A Minibinder on the Loops of Bacterial Phosphoglycerate Kinase

The surface covered by the binder consists mostly of loops of bacterial phosphoglycerate kinase, a glycolytic enzyme, and presents aromatic rings, exposed backbone and a few charges. The binder is a helical protein of 71 residues. All structures and outcomes here come from computation, not experiment.

Target sequence: MGLDMYVYSTRSKKPVEEIHKVKMTNELCYWRKHPNLHGWMEELYRERGGEESFNCVYIELFEEDVVNLEKAINEEILPETRGFFFGQSDGEEKQYDLEQVAKMKVQLSKGRRLFYTSWW

Starting binder: SEARDRELERRMAAFAARNPGDEVRPRDLLRFVRDLAAEFGDPIIDRDVEQARSIFRRYDEELRRERARRQ

Backbone model:
Amino acid sequence: MGLDMYVYSTRSKKPVEEIHKVKMTNELCYWRKHPNLHGWMEELYRERGGEESFNCVYIELFEEDVVNLEKAINEEILPETRGFFFGQSDGEEKQYDLEQVAKMKVQLSKGRRLFYTSWW
Amino acid sequence: SEARDRELERRMAAFAARNPGDEVRPRDLLRFVRDLAAEFGDPIIDRDVEQARSIFRRYDEELRRERARRQ
Repeated sequence: MGLDMYVYSTRSKKPVEEIHKVKMTNELCYWRKHPNLHGWMEELYRERGGEESFNCVYIELFEEDVVNLEKAINEEILPETRGFFFGQSDGEEKQYDLEQVAKMKVQLSKGRRLFYTSWW
Repeated sequence: SEARDRELERRMAAFAARNPGDEVRPRDLLRFVRDLAAEFGDPIIDRDVEQARSIFRRYDEELRRERARRQ
């Protein structure tokens, strides 16, 4: 139990509302129990009008989002996010997070779409 | 910490084993989660209760399947 977090890369052209119907075959990124990153993703989801519980729900990451995420990681301003079962962001994730962002940029440069989701 | 996570998992599984099937009311699960949060010194939010309900449902389904296989 806890918090599993994913970014998938896909060439699907389905709108985000239907992306759950796509069989995701390219897991680009994985995190476990990194609630501050999850909180950043949830803020993005809510800003886009998302109203569902942010569990097994996709949010698309565009180039601007990846740039903003990189900035937040570099500046160490990921939102302090709590969950009783989510574990804690321990402050040692920065280098790994930046490596994942680099992979995201490569996929976007190849014309692929990126989707964040979680399971909890 | 891993020690905290293991203890939480043990406590959730034990709660599920003591409360099989439809015998657990939502308010009893809420009380259980609140008591755990107080013991661990961590606050809870609505998402934690939602997550606890999902976790309990998964444990309960597994226990039900195991009993069916053994009968």

The site includes the target's loop from Arg82 to Phe86, its N-terminal Met1, and its C-terminal Trp119 and Trp120. Each variant is made from the running best, initially the starting binder, and is discarded unless stated otherwise.

1. Binding after E2Y is predicted to be worse than that of the running best. Neither glutamate nor tyrosine at this position in the binder's first helix keeps steady contact with the target, so the contacts do not explain the decline.

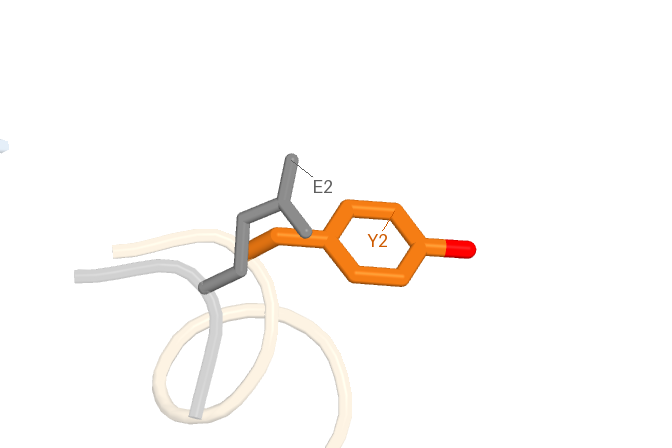
The E2Y mutation, with the old side chain gray and the new one orange; target residues, blue in close-ups, are too distant to appear. Each close-up shows one of several predicted models, with close polar atoms joined by dashes; the text follows the consensus of the predictions, so the two can differ.

2. Against the target, the E2Y+A37G+P43E form is predicted to perform better than the running best. Binder Tyr2 remains out of contact. In the second helix, Gly37 only grazes target Phe84, where alanine rested, and in the following loop Glu43 only grazes target Arg82, where proline rested. These lighter contacts do not explain the gain. Since E2Y alone is unfavorable, the other mutations presumably contribute, singly or in combination. All three are carried forward.

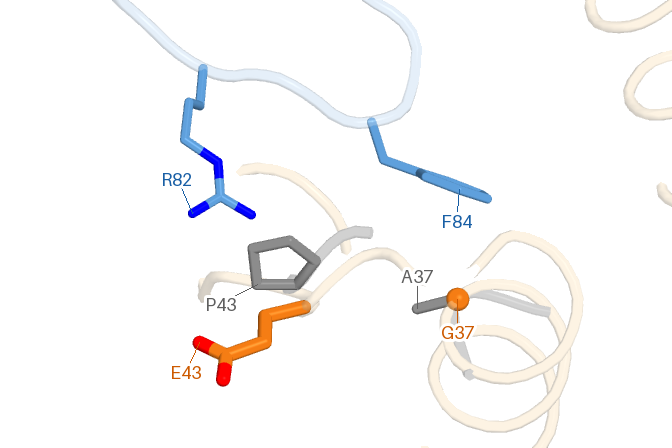
P43E and A37G beside target Arg82 and Phe84.

3. For E9W, the model indicates greatly impaired binding. Both side chains lie against target Met1 from the binder's first helix. The indole finds no new partner, and may be too bulky here or lack a useful negative charge.

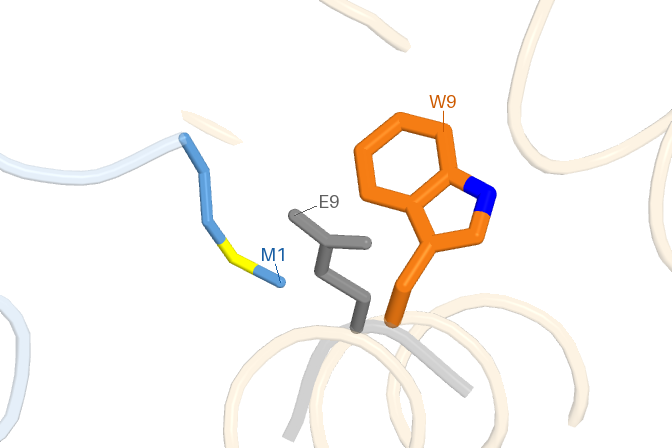
E9W beside target Met1.

4. Relative to the running best, E43G is expected to make the interaction much weaker. The binder can no longer be placed reliably, although its Glu43 only brushed target Arg82. Glycine may loosen the loop, or remove a longer-range attraction to the arginine.

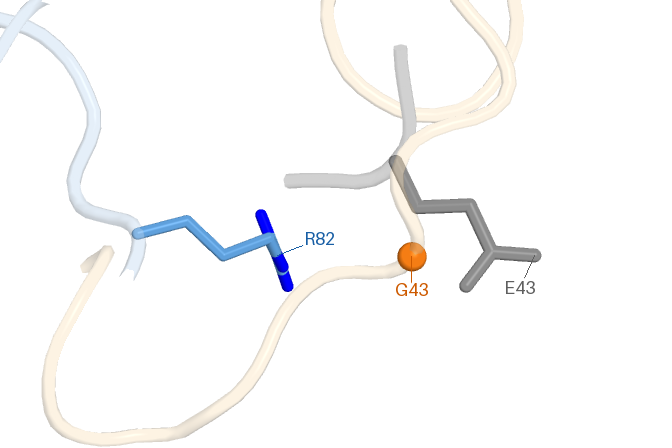
E43G beside target Arg82.

5. F40V+E43F+S54R likely makes a far looser binder than the running best. No dependable binding position emerges. Valine replaces the binder's Phe40, whose ring met target Phe84, and phenylalanine removes the charge near target Arg82. Binder Ser54, in the third helix, had no steady partner. Lost aromatic contact is one plausible cause.

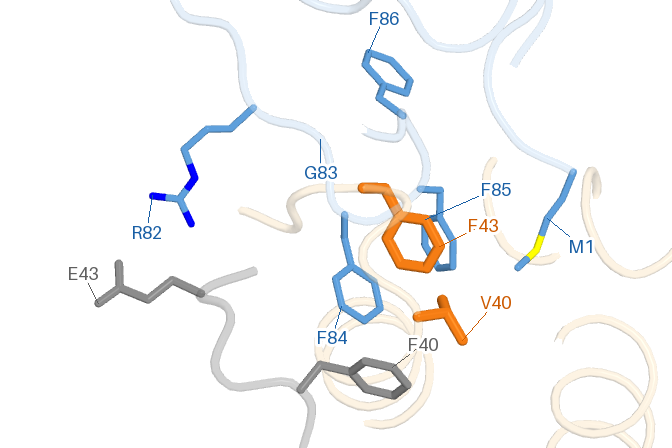
E43F and F40V laid onto the earlier pose, near target Met1 and Arg82 to Phe86.

6. Binding after G37A+E43Q+R47S is predicted to be far worse than that of the running best. The arrangement of the complex becomes uncertain. Binder Arg47, in the third helix, formed a salt bridge with target Glu42, hydrogen-bonded to the backbone of target Arg82 and lay against target Phe86 and Trp120. Serine has neither the reach nor the charge for this. It is the likeliest cause, though the changes at the lightly engaged positions 37 and 43 may contribute.

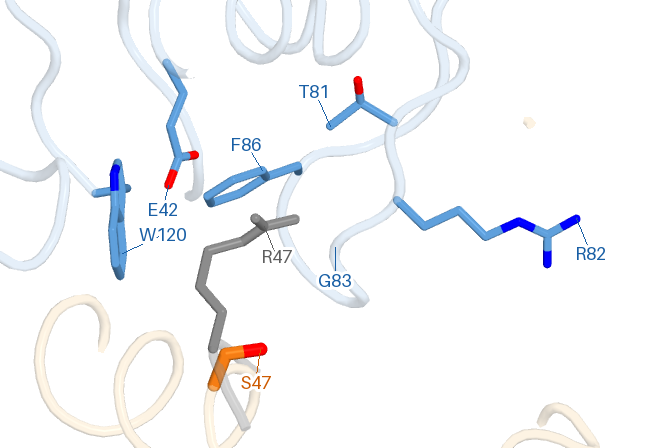
R47S among target Glu42, Arg82, Phe86 and Trp120.

7. The P26A+L36Y+I45T form is predicted to perform far worse than the running best. The model finds no convincing fit. In the binder's second helix, Pro26 had no lasting target contact, whereas Leu36 rested against target Phe84; Ile45 in the loop skimmed target Arg82. Tyrosine may crowd Phe84, or the other changes may disturb the binder's fold.

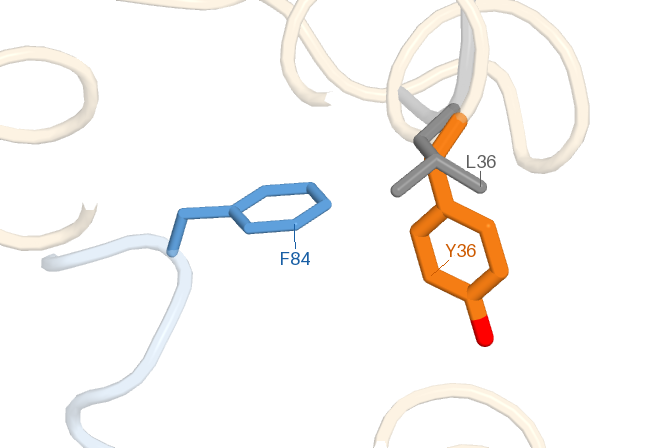
L36Y beside target Phe84.

8. For R4H, the model indicates severely impaired binding. Arg4 of the binder's first helix hydrogen-bonded to the backbone of target Phe84, whereas histidine hardly reaches that residue. Binder Asp48 also loses contact with target Gly83. The long arginine side chain appears to help hold this target loop against the binder.

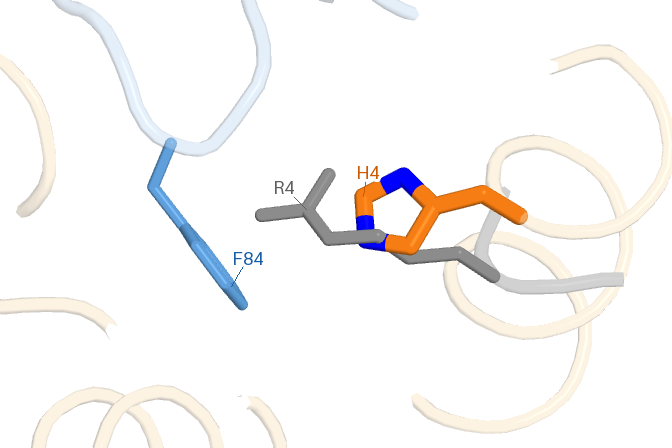
R4H beside target Phe84.

9. Relative to the running best, E43D+D48F+A52W is expected to make the interaction much weaker. The binder's placement is unresolved. Its Asp48, in the third helix, lay against target Gly83 and Phe84 and hydrogen-bonded to the latter's backbone, which a phenylalanine side chain cannot do. Binder Ala52 sat against target Phe85, probably leaving little room for tryptophan. The acid near target Arg82 is also shortened, so no single cause is established.

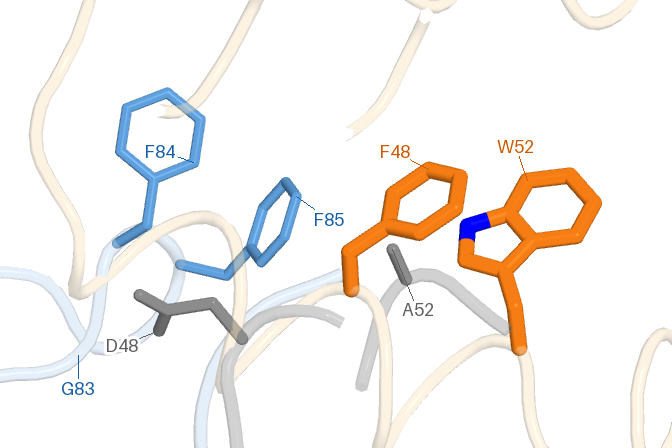
D48F and A52W laid onto the earlier pose, near target Gly83, Phe84 and Phe85.

10. D5L+G37L+I55Q likely gives a much looser binder than the running best. No reliable complex is obtained. Leucine cannot keep binder Asp5's salt bridge with target Lys33, and Leu37 adds bulk near target Phe84. Glutamine puts a polar amide where binder Ile55, in the third helix, met the nonpolar Met1 and Phe85 of the target. Any of these could be costly.

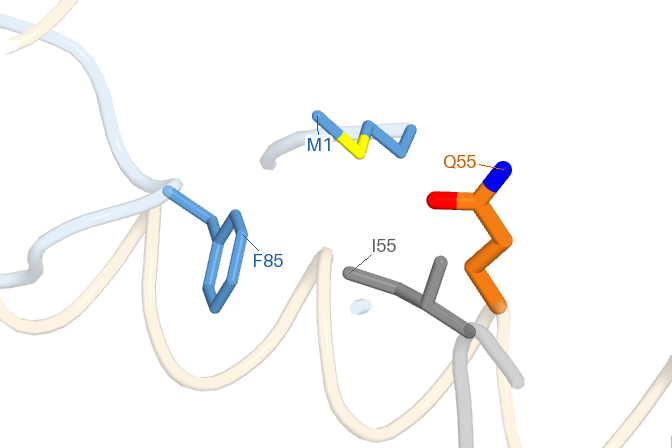
I55Q laid onto the earlier pose, near target Met1 and Phe85.

11. Binding after D42W+R47M+I55M is predicted to be far worse than that of the running best. The binding geometry is left in doubt. Methionine keeps some of binder Arg47's length but cannot supply its salt bridge or hydrogen bond, consistent with the serine variant. However, tryptophan also enlarges the binder's loop residue Asp42 against target Phe84, and Met55 reshapes the side chain that met target Met1 and Phe85.

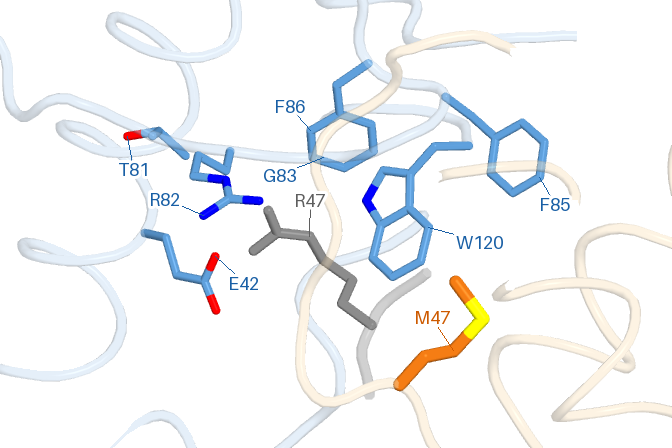
R47M laid onto the earlier pose, near target Glu42, Arg82, Phe86 and Trp120.

12. Against the target, the L8N form is predicted to perform far worse than the running best. Asparagine still touches target Phe84 from the first helix, but binder Met12, a turn away, loses target Phe85. A polar amide is probably a poor substitute for leucine in this hydrophobic cluster, even where contact survives.

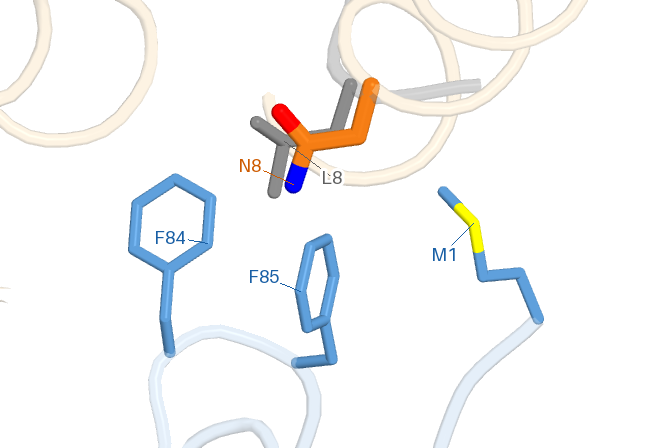
L8N near target Met1, Phe84 and Phe85.

13. For S54M, the model indicates improved binding. Serine made no steady target contact from the third helix, whereas methionine reaches target Trp120. Its flexible, nonpolar side chain suits an indole ring, and the gain probably reflects the added buried surface. The mutation joins the running best.

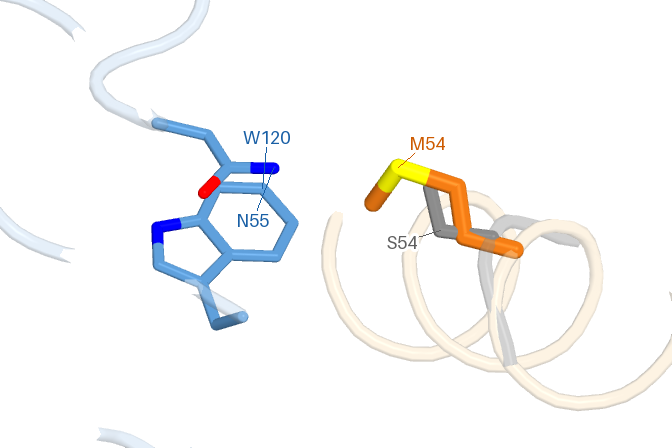
S54M near target Asn55 and Trp120.

14. Relative to the running best, L36Y+F40A+M54E is expected to make the interaction much weaker. The binder has no well-defined position. Its Leu36 and Phe40 both bordered target Phe84; one now grows and gains a hydroxyl while the other loses its ring. Glutamate replaces the methionine against target Trp120. Both aromatic sites are probably less well covered.

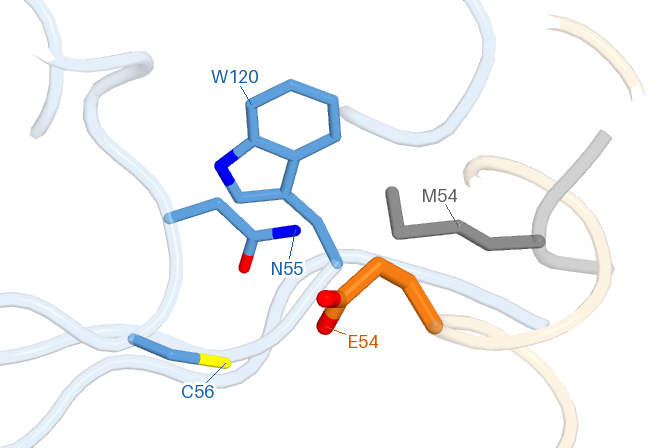
M54E near target Asn55, Cys56 and Trp120.

15. I45W likely makes a far looser binder than the running best. Tryptophan lies against target Arg82, which isoleucine only skimmed, so the added contact does not account for the result. The large ring may strain the binder's loop.

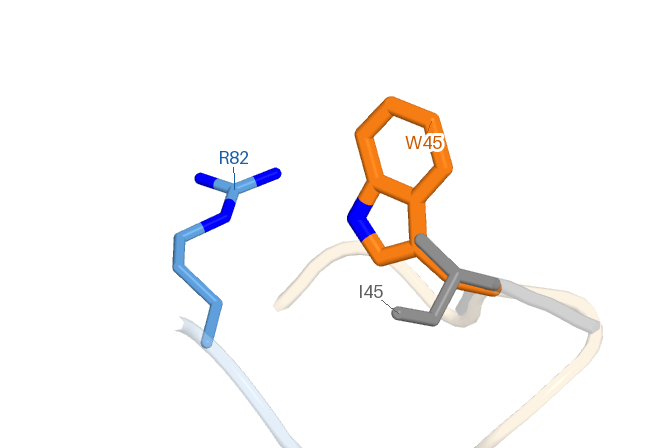
I45W beside target Arg82.

16. Binding after D5E+P26A+I44L is predicted to be far worse than that of the running best. Binder Glu5 keeps the salt bridge with target Lys33, Leu44 in the loop touches target Phe84 as isoleucine did, and position 26 stays out of contact. With the partners unchanged, the cause is unclear; side-chain geometry or the loss of proline may matter.

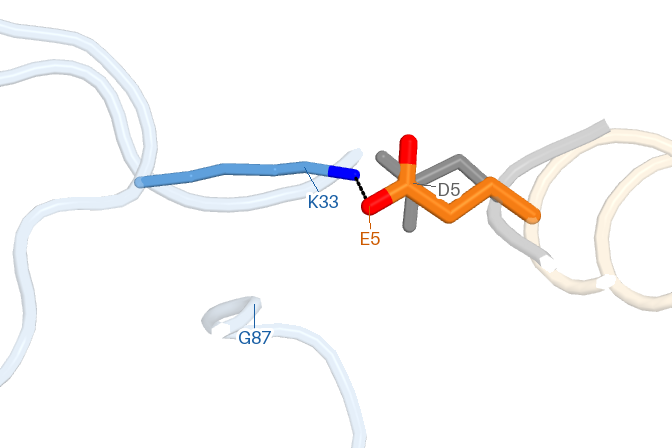
D5E near target Lys33 and Gly87.

17. The E9Q+D48E+E50V form is predicted to perform far worse than the running best. The model cannot settle on a complex. Binder Glu9 loses its charge beside target Met1, and lengthening Asp48 may misalign its hydrogen bond to target Phe84. Valine cannot reproduce the hydrogen bond to target Ser53 made by Glu50, a third-helix residue that also touched target Trp120. These effects cannot be separated.

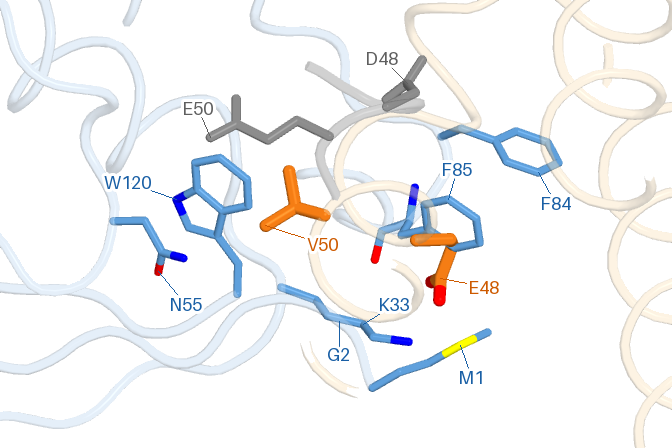
D48E and E50V laid onto the earlier pose, near target Phe84, Phe85 and Trp120.

18. For E50H+A52F+M54D, the model indicates greatly impaired binding. The binder's orientation is uncertain. Histidine replaces its Glu50, the partner of target Ser53; phenylalanine may crowd target Phe85 where alanine fitted; and a short, charged aspartate replaces the methionine against target Trp120. Each is a plausible contributor.

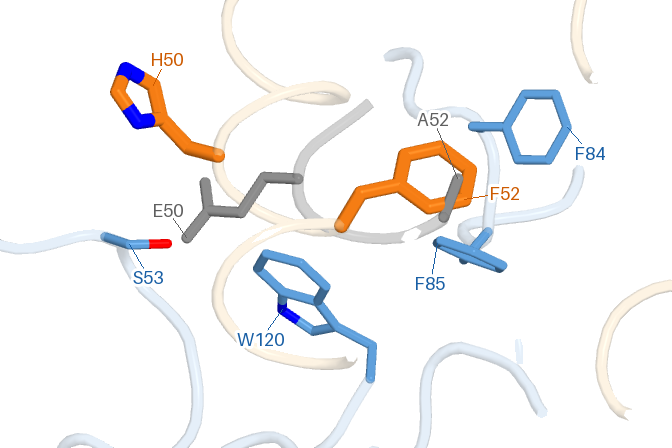
E50H and A52F near target Ser53, Phe84, Phe85 and Trp120.

The best design overall is variant 13, which carries E2Y+A37G+P43E+S54M. It is predicted to bind far better than the starting binder, and its interface is modelled with confidence.

Final binder: SYARDRELERRMAAFAARNPGDEVRPRDLLRFVRDLGAEFGDEIIDRDVEQARMIFRRYDEELRRERARRQ

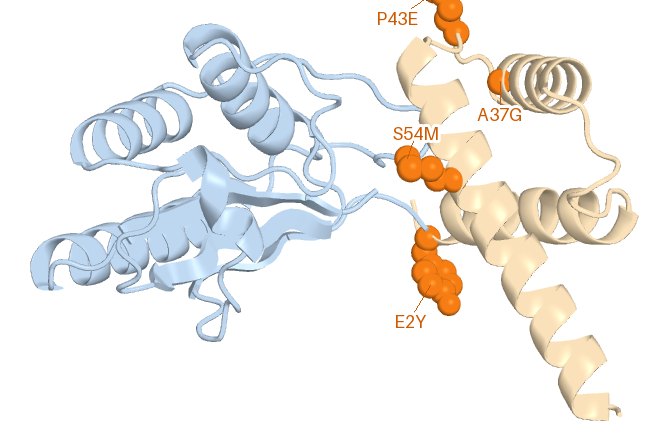
The final complex, with the target pale blue, the binder pale orange and side chains that differ from the start as orange spheres.

The predictions favor a binder that covers this target's aromatic rings with well-fitted nonpolar side chains. Binder Leu8, Leu36, Phe40 and Ile44 surround target Phe84; Met12, the small Ala52 and Ile55 meet target Phe85; and Met54 covers target Trp120. Polar anchors complete the fit: binder Arg4 and Asp48 to the backbone of target Phe84, Arg47 to target Glu42 and the Arg82 backbone, Asp5 to target Lys33, Glu50 to target Ser53, and Gln51 and Arg58 to the backbones of target Gly2 and Trp120, respectively.

Single mutations give the clearest support for a long hydrogen-bond donor at binder position 4, a hydrophobic residue at 8 and methionine at 54. The other preferences rest on modelled contacts and combined mutations. The predictions disfavor tryptophan at binder positions 9 and 45 and glycine in place of Glu43, and they caution against stripping the anchors or adding bulk beside target Phe84 and Phe85.